Scientist: The target is a DUF4145 domain-containing protein from Pseudomonadota: MTTGFSTNHDIFQRLKAIFLAAKEDYEGGYIFSIRSLVQAEIFDSELEQAGELLRAGYVGAAAVIAGVVLETALRDSCSQRSIDMGKLDKMNADMAKAGVYSILVQKQITAFADIRNNAAHGNYEKFNNDDIVSMISRIERILAEHLGN

The starting design is a 68-residue minibinder: EPELTIRLRDDLGNGMRMIITFTFSKDKDGNPIYTAVAEITDKDGKTSTMTLEISDNDNDKIKATFTN

Folding the sequences together gives this model.
Amino acid sequence: MTTGFSTNHDIFQRLKAIFLAAKEDYEGGYIFSIRSLVQAEIFDSELEQAGELLRAGYVGAAAVIAGVVLETALRDSCSQRSIDMGKLDKMNADMAKAGVYSILVQKQITAFADIRNNAAHGNYEKFNNDDIVSMISRIERILAEHLGN
Amino acid sequence: EPELTIRLRDDLGNGMRMIITFTFSKDKDGNPIYTAVAEITDKDGKTSTMTLEISDNDNDKIKATFTN
Repeated sequence: MTTGFSTNHDIFQRLKAIFLAAKEDYEGGYIFSIRSLVQAEIFDSELEQAGELLRAGYVGAAAVIAGVVLETALRDSCSQRSIDMGKLDKMNADMAKAGVYSILVQKQITAFADIRNNAAHGNYEKFNNDDIVSMISRIERILAEHLGN
Repeated sequence: EPELTIRLRDDLGNGMRMIITFTFSKDKDGNPIYTAVAEITDKDGKTSTMTLEISDNDNDKIKATFTN
């Protein structure tokens, strides 16, 4: 059961993480023309939005969003397979043990979780644009091939 | 005027959806003001608003307001 305080705290932390990442991205890619920033249309998925943010220079914000998408998909997949939901690393290991995906995929997911944690905690120097390009592309494939997206 | 809008319509682990509007503006003296306004819809369709603001370019002085 989830309490209202726990849920509001989680929402605030996610919003803060995205906000600070976007601010840092904006300052690092400074643009004199406000209209040159991507005005996101409604996307079919948050991963598509992360890709657009990345192409507009919002590397940190894209990393946070992509990581949240991956964790949510793992949690949903665990639930549908009656695998205990819990911490990301445990769910990831249990999914690989159950044969849902290979050890290689498990290691890739572990690496993406590390990127998400660094982005969420303000350690933006721990990854770069190319890391996030690869992350988004690989997560898209994992969702489609292994997690029923 | 808004400079960037981010929409999160997927479940962030709790069924919530967020539409976040970032405004990157300046006061009359040219000092930056960064604002995020999140319109949050829960799984039951209830909405609320969370606003974050940073002025003086100091991330440690985030002003947060939450309104149902």

How does it sit on the target?

Colleague: Every structure and change in binding here is computed, not measured. The binder's first strand rests L4, I6 and L8 on a patch that includes target L53, Y58 and I65, and its backbone hydrogen-bonds to target E46, Q49 and T72. The next three strands cover a target helix, from I11 through L15 and F19 to Y26. A binder loop reaches target K23 and E27.

Scientist: I'm deciding whether to order D10→L, which replaces a first-strand aspartate that has no lasting contact with the target. Should it bind better or worse than the start?

Colleague: Far better, by prediction, and it becomes the incumbent, the design that edits build on. L10 lies against target E46 and V68, and the binder shifts, moving its L4 from target Y58 to Y26. The gain may come from the added packing or from removing a negative charge near target E46.

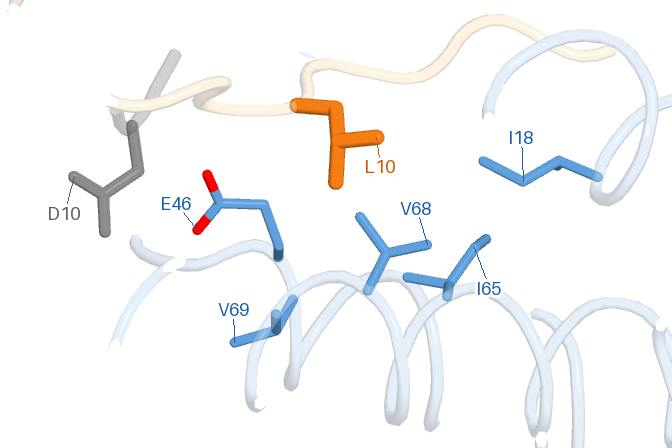
D10→L near target E46, I65 and V68, with the old binder laid onto the new pose, the old side chain gray, the new one orange and target residues blue. These views use one predicted model apiece and draw its polar contacts as dashes; only those that persist from model to model count as bonds in the text.

Scientist: Judge L10→Q, which changes that leucine on target E46 and V68. Does binding drop?

Colleague: No, it's predicted to hold steady, and the incumbent keeps leucine. Q10 touches target I18 instead. Since a neutral polar residue serves equally well, losing the aspartate probably matters more than gaining a hydrophobic group.

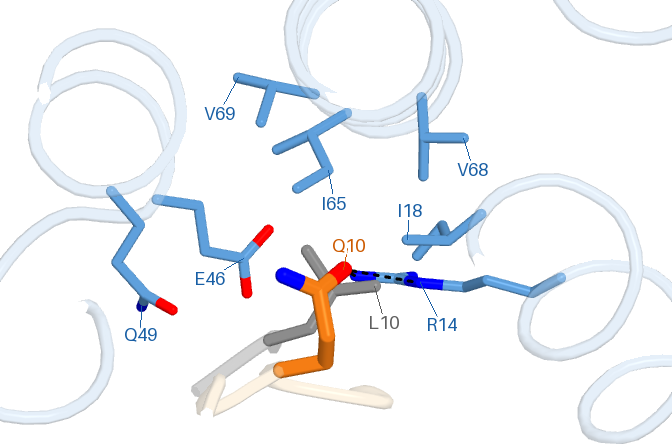
L10→Q with target I18, E46 and V68.

Scientist: Binder E3, early in the first strand, has no regular partner. Tighter or looser after E3→W?

Colleague: Neither, really, in the prediction, so E3 stays. The tryptophan only grazes target Y26, and probably buries too little of its ring to matter.

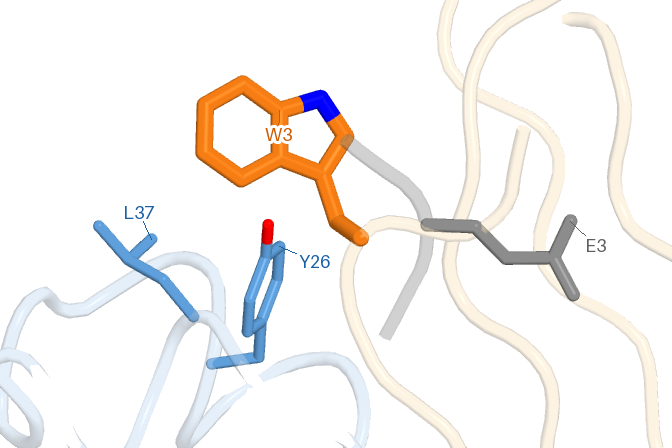
E3→W beside target Y26 and L37.

Scientist: Take L4→A, R7→I and D11→Q together. In that strand, L4 touches target Y26, R7 pairs backbones with target V38, and D11 makes a backbone hydrogen bond to target E46, with their negative charges close. Harmful or helpful?

Colleague: Helpful, apparently: predicted binding improves, and this candidate is the new incumbent. A4 still meets target Y26, while I7 keeps the pairing and leans on target L37. Q11 rests on target E46, with backbone hydrogen bonds to it and to target T72. Relief of charge repulsion is a plausible reason, but the candidate doesn't separate the three edits.

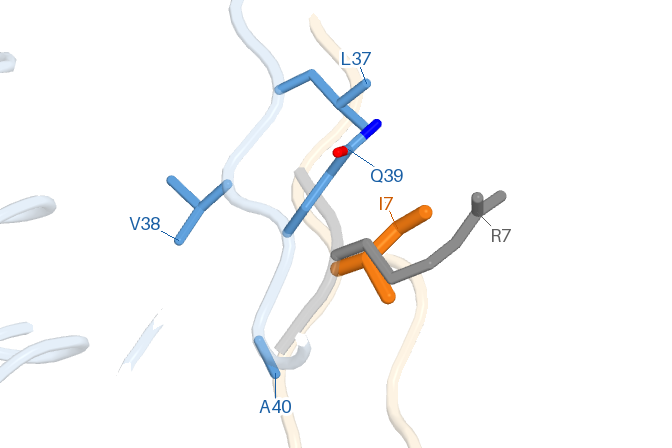
R7→I along target L37, V38, Q39 and A40.

Scientist: Binder L52, in the fourth strand, sits among target F12, L15, K16 and F19. Rate L52→F as positive, negative or null for affinity.

Colleague: Negative, most likely, as computed, so leucine stays. Phenylalanine touches the same residues, and those contacts don't explain the loss. The rigid ring may fit the space less comfortably.

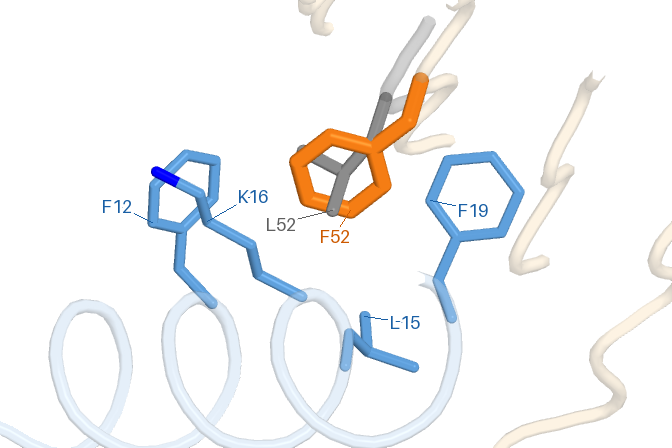
L52→F among target F12, L15, K16 and F19.

Scientist: Suppose I order E3→Y, L10→K and M18→Y together. E3 now hydrogen-bonds to target Y26, L10 touches target E46, and second-strand M18 brushes target I11. Better or worse than the incumbent?

Colleague: Far worse; predicted binding drops sharply, and the candidate is set aside. The binder can't be placed reliably on the target, so there are no new contacts to interpret, and no single edit can be blamed.

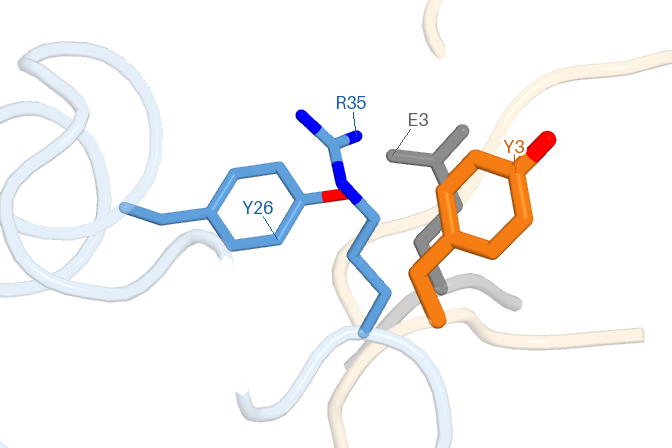
E3→Y with target Y26 and R35.

Scientist: Then judge E3→Q, L12→R and M18→W. E3 and M18 start as before, and first-strand L12 lies against target I11 and R14, with a backbone hydrogen bond to the latter. Does binding drop?

Colleague: Yes, it's predicted to drop steeply, so none is kept. Q3 only skims target Y26, I34 and S36, W18 meets target I11 and L15, and R12 puts its positive charge beside target R14. Repulsion is a reasonable suspect, though the bulky tryptophan or the lost hydrogen bond to target Y26 could contribute.

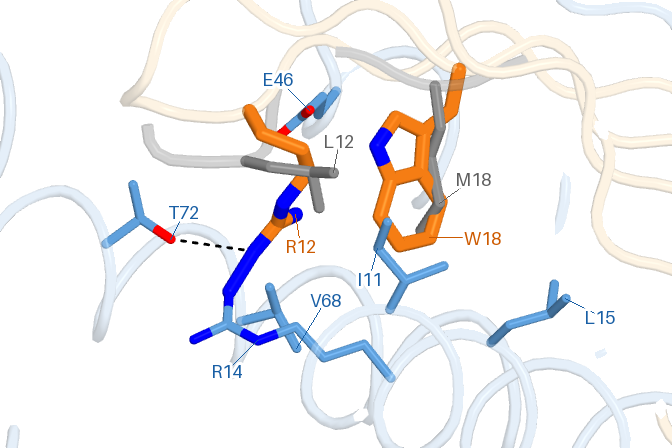
L12→R and M18→W near target I11, R14 and L15.

Scientist: Binder I40, in the third strand, touches target I11. Tighter or looser after I40→F?

Colleague: Neither, as modelled, and the incumbent stands. F40 touches the same residue and finds no other partner, so the extra bulk seems tolerated but unused.

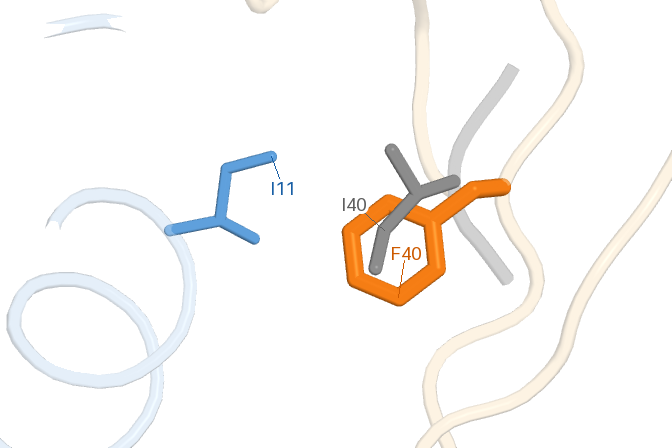
I40→F next to target I11.

Scientist: In the binder's loop, N59 rests on target L20 and hydrogen-bonds to target K23. Is N59→E harmful or helpful?

Colleague: Neither, the prediction suggests, so N59 remains. Glutamate keeps the contact with target L20 but loses the hydrogen bond, and binder N57 loses its bond to target E27. These loop bonds may be worth little because water can replace them.

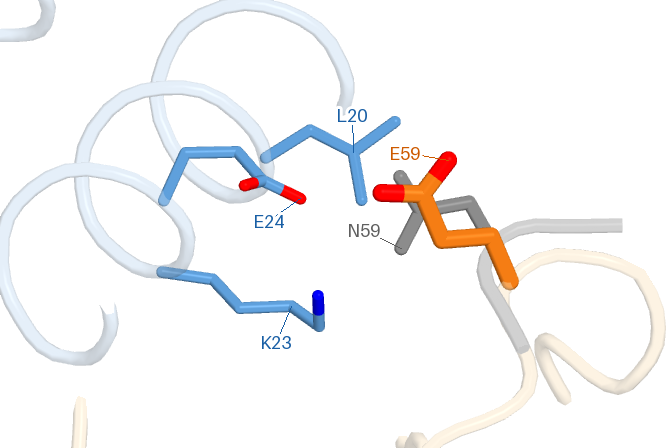
N59→E near target L20, K23 and E24.

Scientist: Back in the first strand, L8 nestles against target Q49, L53 and I65. Is L8→Y positive, negative or null for affinity?

Colleague: Strongly negative, by prediction, and leucine is retained. Tyrosine keeps those neighbors and even hydrogen-bonds to the backbone of target E46, so the contacts alone don't account for it. I'd infer that a large ring with a polar tip fits poorly in this mostly hydrophobic spot.

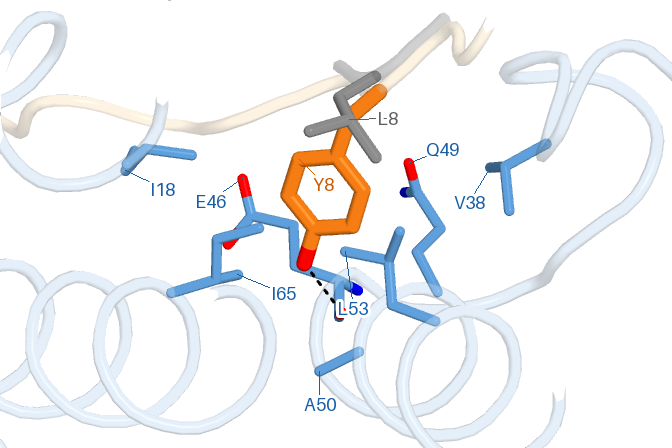
L8→Y among target E46, Q49, L53 and I65.

Scientist: I'm considering ordering N57→D, at the loop asparagine that hydrogen-bonds to target K23 and E27. Does it bind better or worse?

Colleague: Neither, it's expected to be about the same, and the edit isn't carried forward. D57 forms a salt bridge with target K23 but also sits near the negative target E27. Attraction and repulsion may roughly cancel.

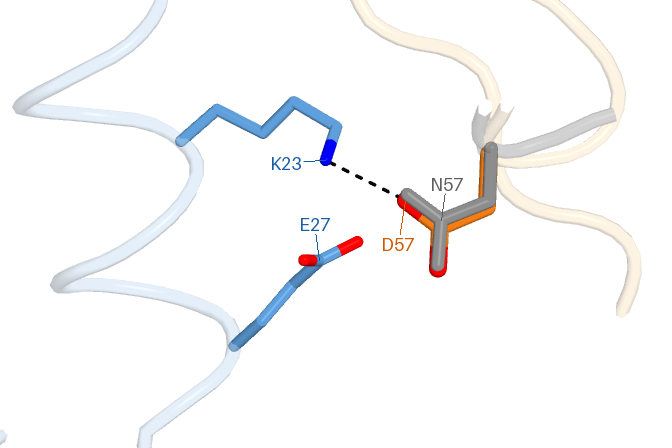
N57→D with target K23 and E27.

Scientist: Second-strand F24 now contacts target F19, A22, K23, Y26 and Y58. What's your verdict on F24→Y: does binding drop?

Colleague: Yes, computed binding drops, so phenylalanine stays. Y24 retains only target A22 and Y26. A hydroxyl is costly to bury without a partner, and it may push the ring out of its seat.

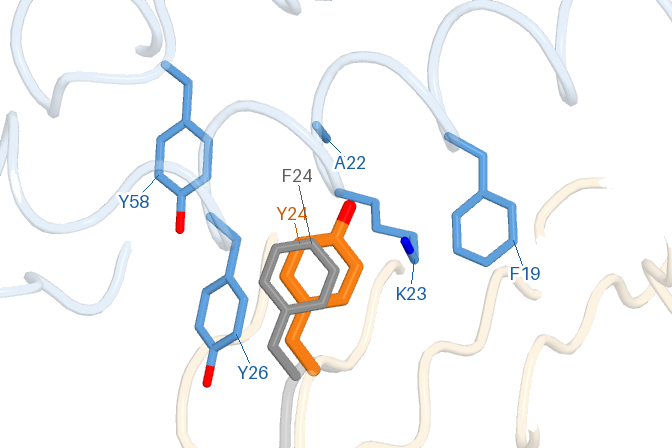
F24→Y among target F19, A22, K23, Y26 and Y58.

Scientist: The incumbent's loop residue I62 leans on target F19. Tighter or looser with I62→Q?

Colleague: Neither, really; predicted binding is similar and the incumbent holds. Glutamine instead lies against target K16 and hydrogen-bonds to it. That polar contact may make up for the hydrophobic one it gives up.

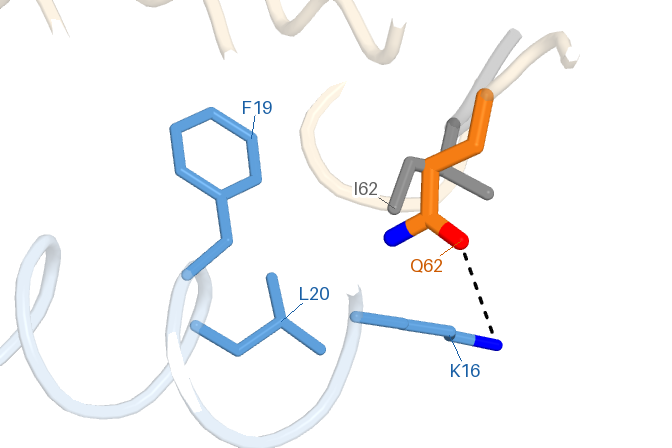
I62→Q near target K16, F19 and L20.

Scientist: Consider F22→L, Y34→F and A36→I, across the second and third strands. F22 covers target I18, F19 and A22. Y34 touches target F19, K23, Y26 and E27, hydrogen-bonding to that glutamate, and A36 meets target F19. Harmful or helpful?

Colleague: Harmful, going by the prediction, and all three are left behind. L22 no longer reaches target A22, F34 lacks the hydroxyl and loses target E27, and I36 still meets target F19. Reduced packing, the missing bond or crowding at binder position 36 could each be responsible.

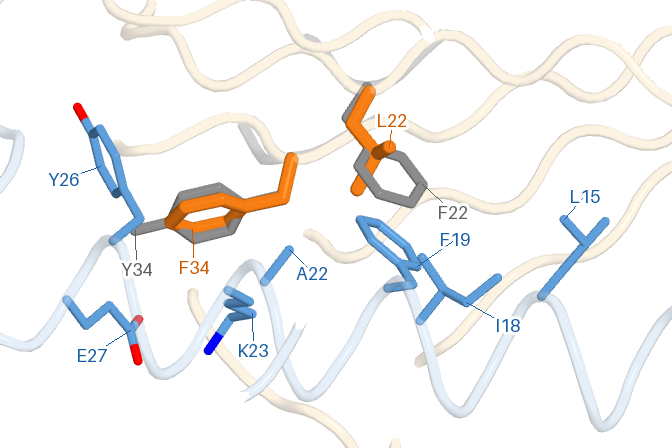
Y34→F and F22→L along target I18, F19, A22, K23, Y26 and E27.

Scientist: First-strand I6 sits against target V38, L53 and Y58. How would you rate I6→M for affinity: positive, negative or null?

Colleague: Negative, most likely, as modelled, so I6 is kept. Methionine holds target L53 and Y58 but loses V38, and binder F22 and F24 lose some contact with the helix. Branched isoleucine may fill this junction more snugly than a flexible chain does.

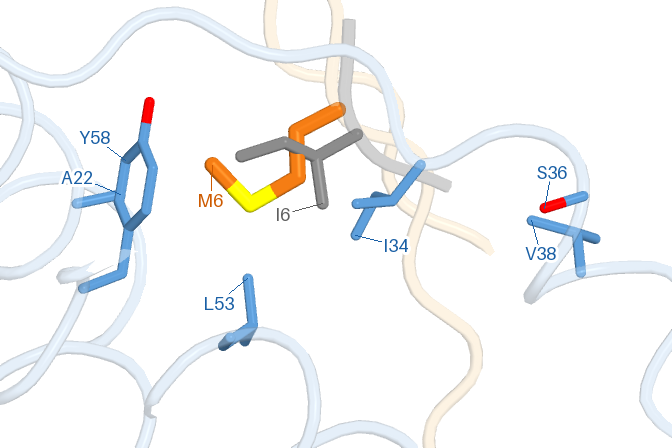
I6→M with target V38, L53 and Y58.

Scientist: Third-strand A38 faces target L15. If I order A38→E, should I expect better or worse binding?

Colleague: Much worse; predicted binding falls a long way, and alanine stays. E38 still lies against target L15. That probably buries a larger, charged group on a hydrophobic surface, which offers nothing to replace the water it sheds.

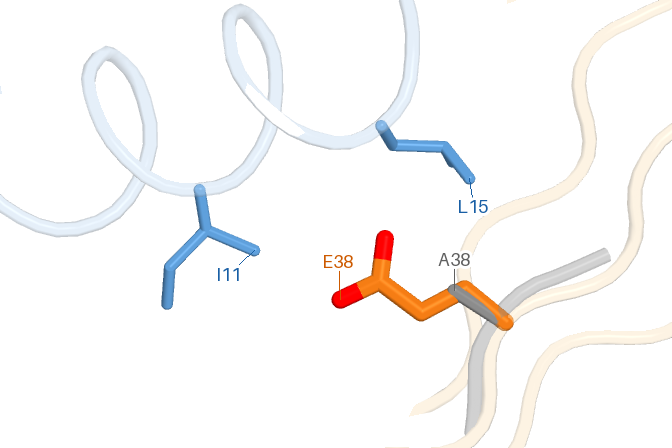
A38→E beside target I11 and L15.

Scientist: Judge I7→R, which returns to the starting residue. I7 touches target L37 and pairs backbones with target V38. Does binding drop?

Colleague: No, it's predicted to climb, and this candidate becomes the incumbent. R7 forms a salt bridge with target E41 and pairs backbones with target V38, A40 and E41, while binder T5 also pairs with target V38. The charge match probably helps the strands zip together. It also suggests that the earlier triple edit owes its gain to L4→A, D11→Q or both.

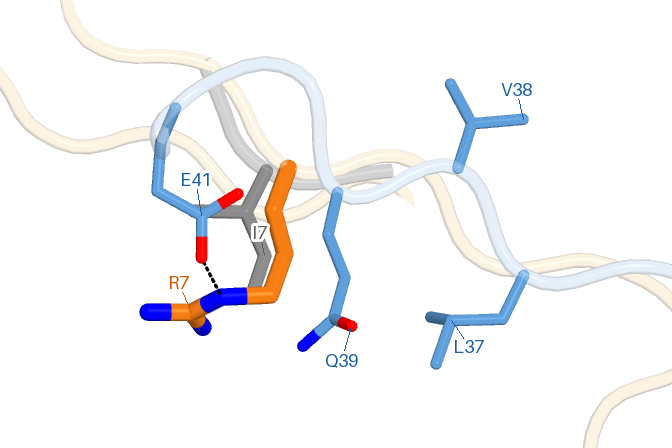
I7→R along target L37, V38, Q39 and E41.

Scientist: Nearby, binder R9 lies on target E41 and hydrogen-bonds to the backbone of target E41 and F43, while its own backbone bonds to target Q49. Tighter or looser after R9→Y?

Colleague: Looser, by prediction, so R9 remains. Y9 keeps only the bond to target Q49, and binder T5 loses its pairing with target S36 and V38. Arginine can donate hydrogen bonds to backbone carbonyls at long reach, which may steady the whole strand.

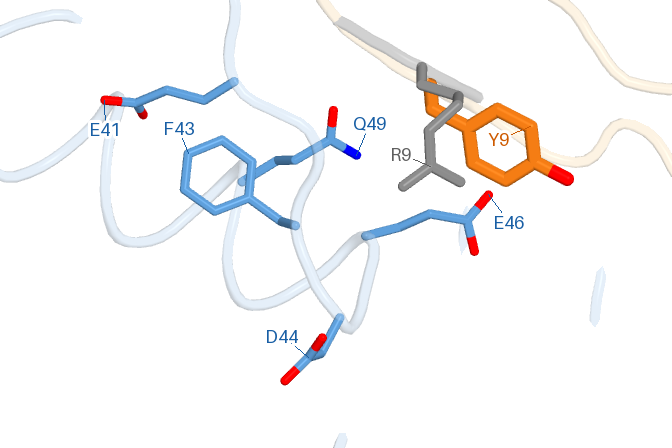
R9→Y near target E41, F43 and Q49.

Scientist: What about L10→Y, Q11→M and I40→V? L10 and Q11 both touch target E46, Q11 also through a backbone hydrogen bond, and I40 touches target I11. Harmful or helpful?

Colleague: Very harmful to predicted binding, so the incumbent stands. Y10 stays on target E46 and hydrogen-bonds to target R14, but M11 and V40 have no lasting contact, and binder M16, A38 and M50 lose packing on the helix. The sheet may be seated less well, though I can't pin that on one edit.

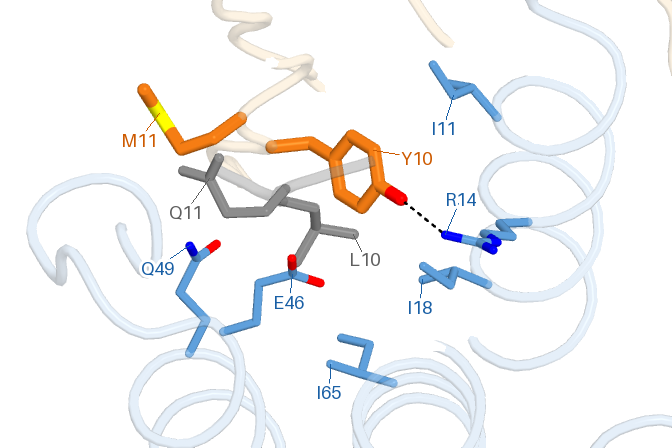
L10→Y and Q11→M with target I11, R14 and E46.

Scientist: Which design comes out best overall?

Colleague: The one carrying L4→A, D10→L and D11→Q, with R7 as at the start. It's predicted to bind far better than the starting design, and its interface is modelled with confidence.

Its sequence is: EPEATIRLRLQLGNGMRMIITFTFSKDKDGNPIYTAVAEITDKDGKTSTMTLEISDNDNDKIKATFTN

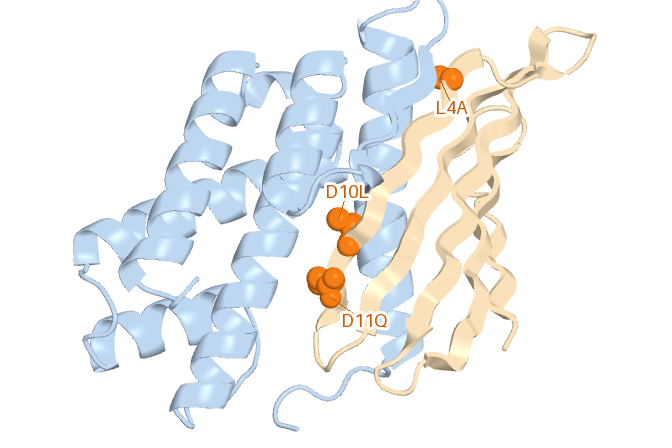
The whole final complex, with the target pale blue, the binder pale orange and the side chains that differ from the start as orange spheres.

Scientist: So what does this target want from a binder?

Colleague: The predictions favor a first strand that pairs with the target backbone from S36 to E41, with arginines at binder positions 7 and 9 engaging target E41 and the backbone around it. They favor aliphatic residues at binder I6 and L8, against the patch around target L53. Near target E46, they favor neutral side chains: leucine or glutamine at binder position 10 and, less certainly, glutamine at 11.

Over the target helix, they favor a closely fitted hydrophobic face, with binder F24, L52 and a small A38. Binder F22, Y34 and A36 are supported only as a group. Binder positions 3, 40, 57, 59 and 62 tolerate the single edits tried, without predicted gain.

They argue against a negative charge on target L15, rings in place of binder L8, R9 or L52, methionine at binder position 6 and a hydroxyl on binder F24. Like charges beside target E46 or R14 are probably worth avoiding too, and an added hydrogen bond is no assurance of better predicted binding.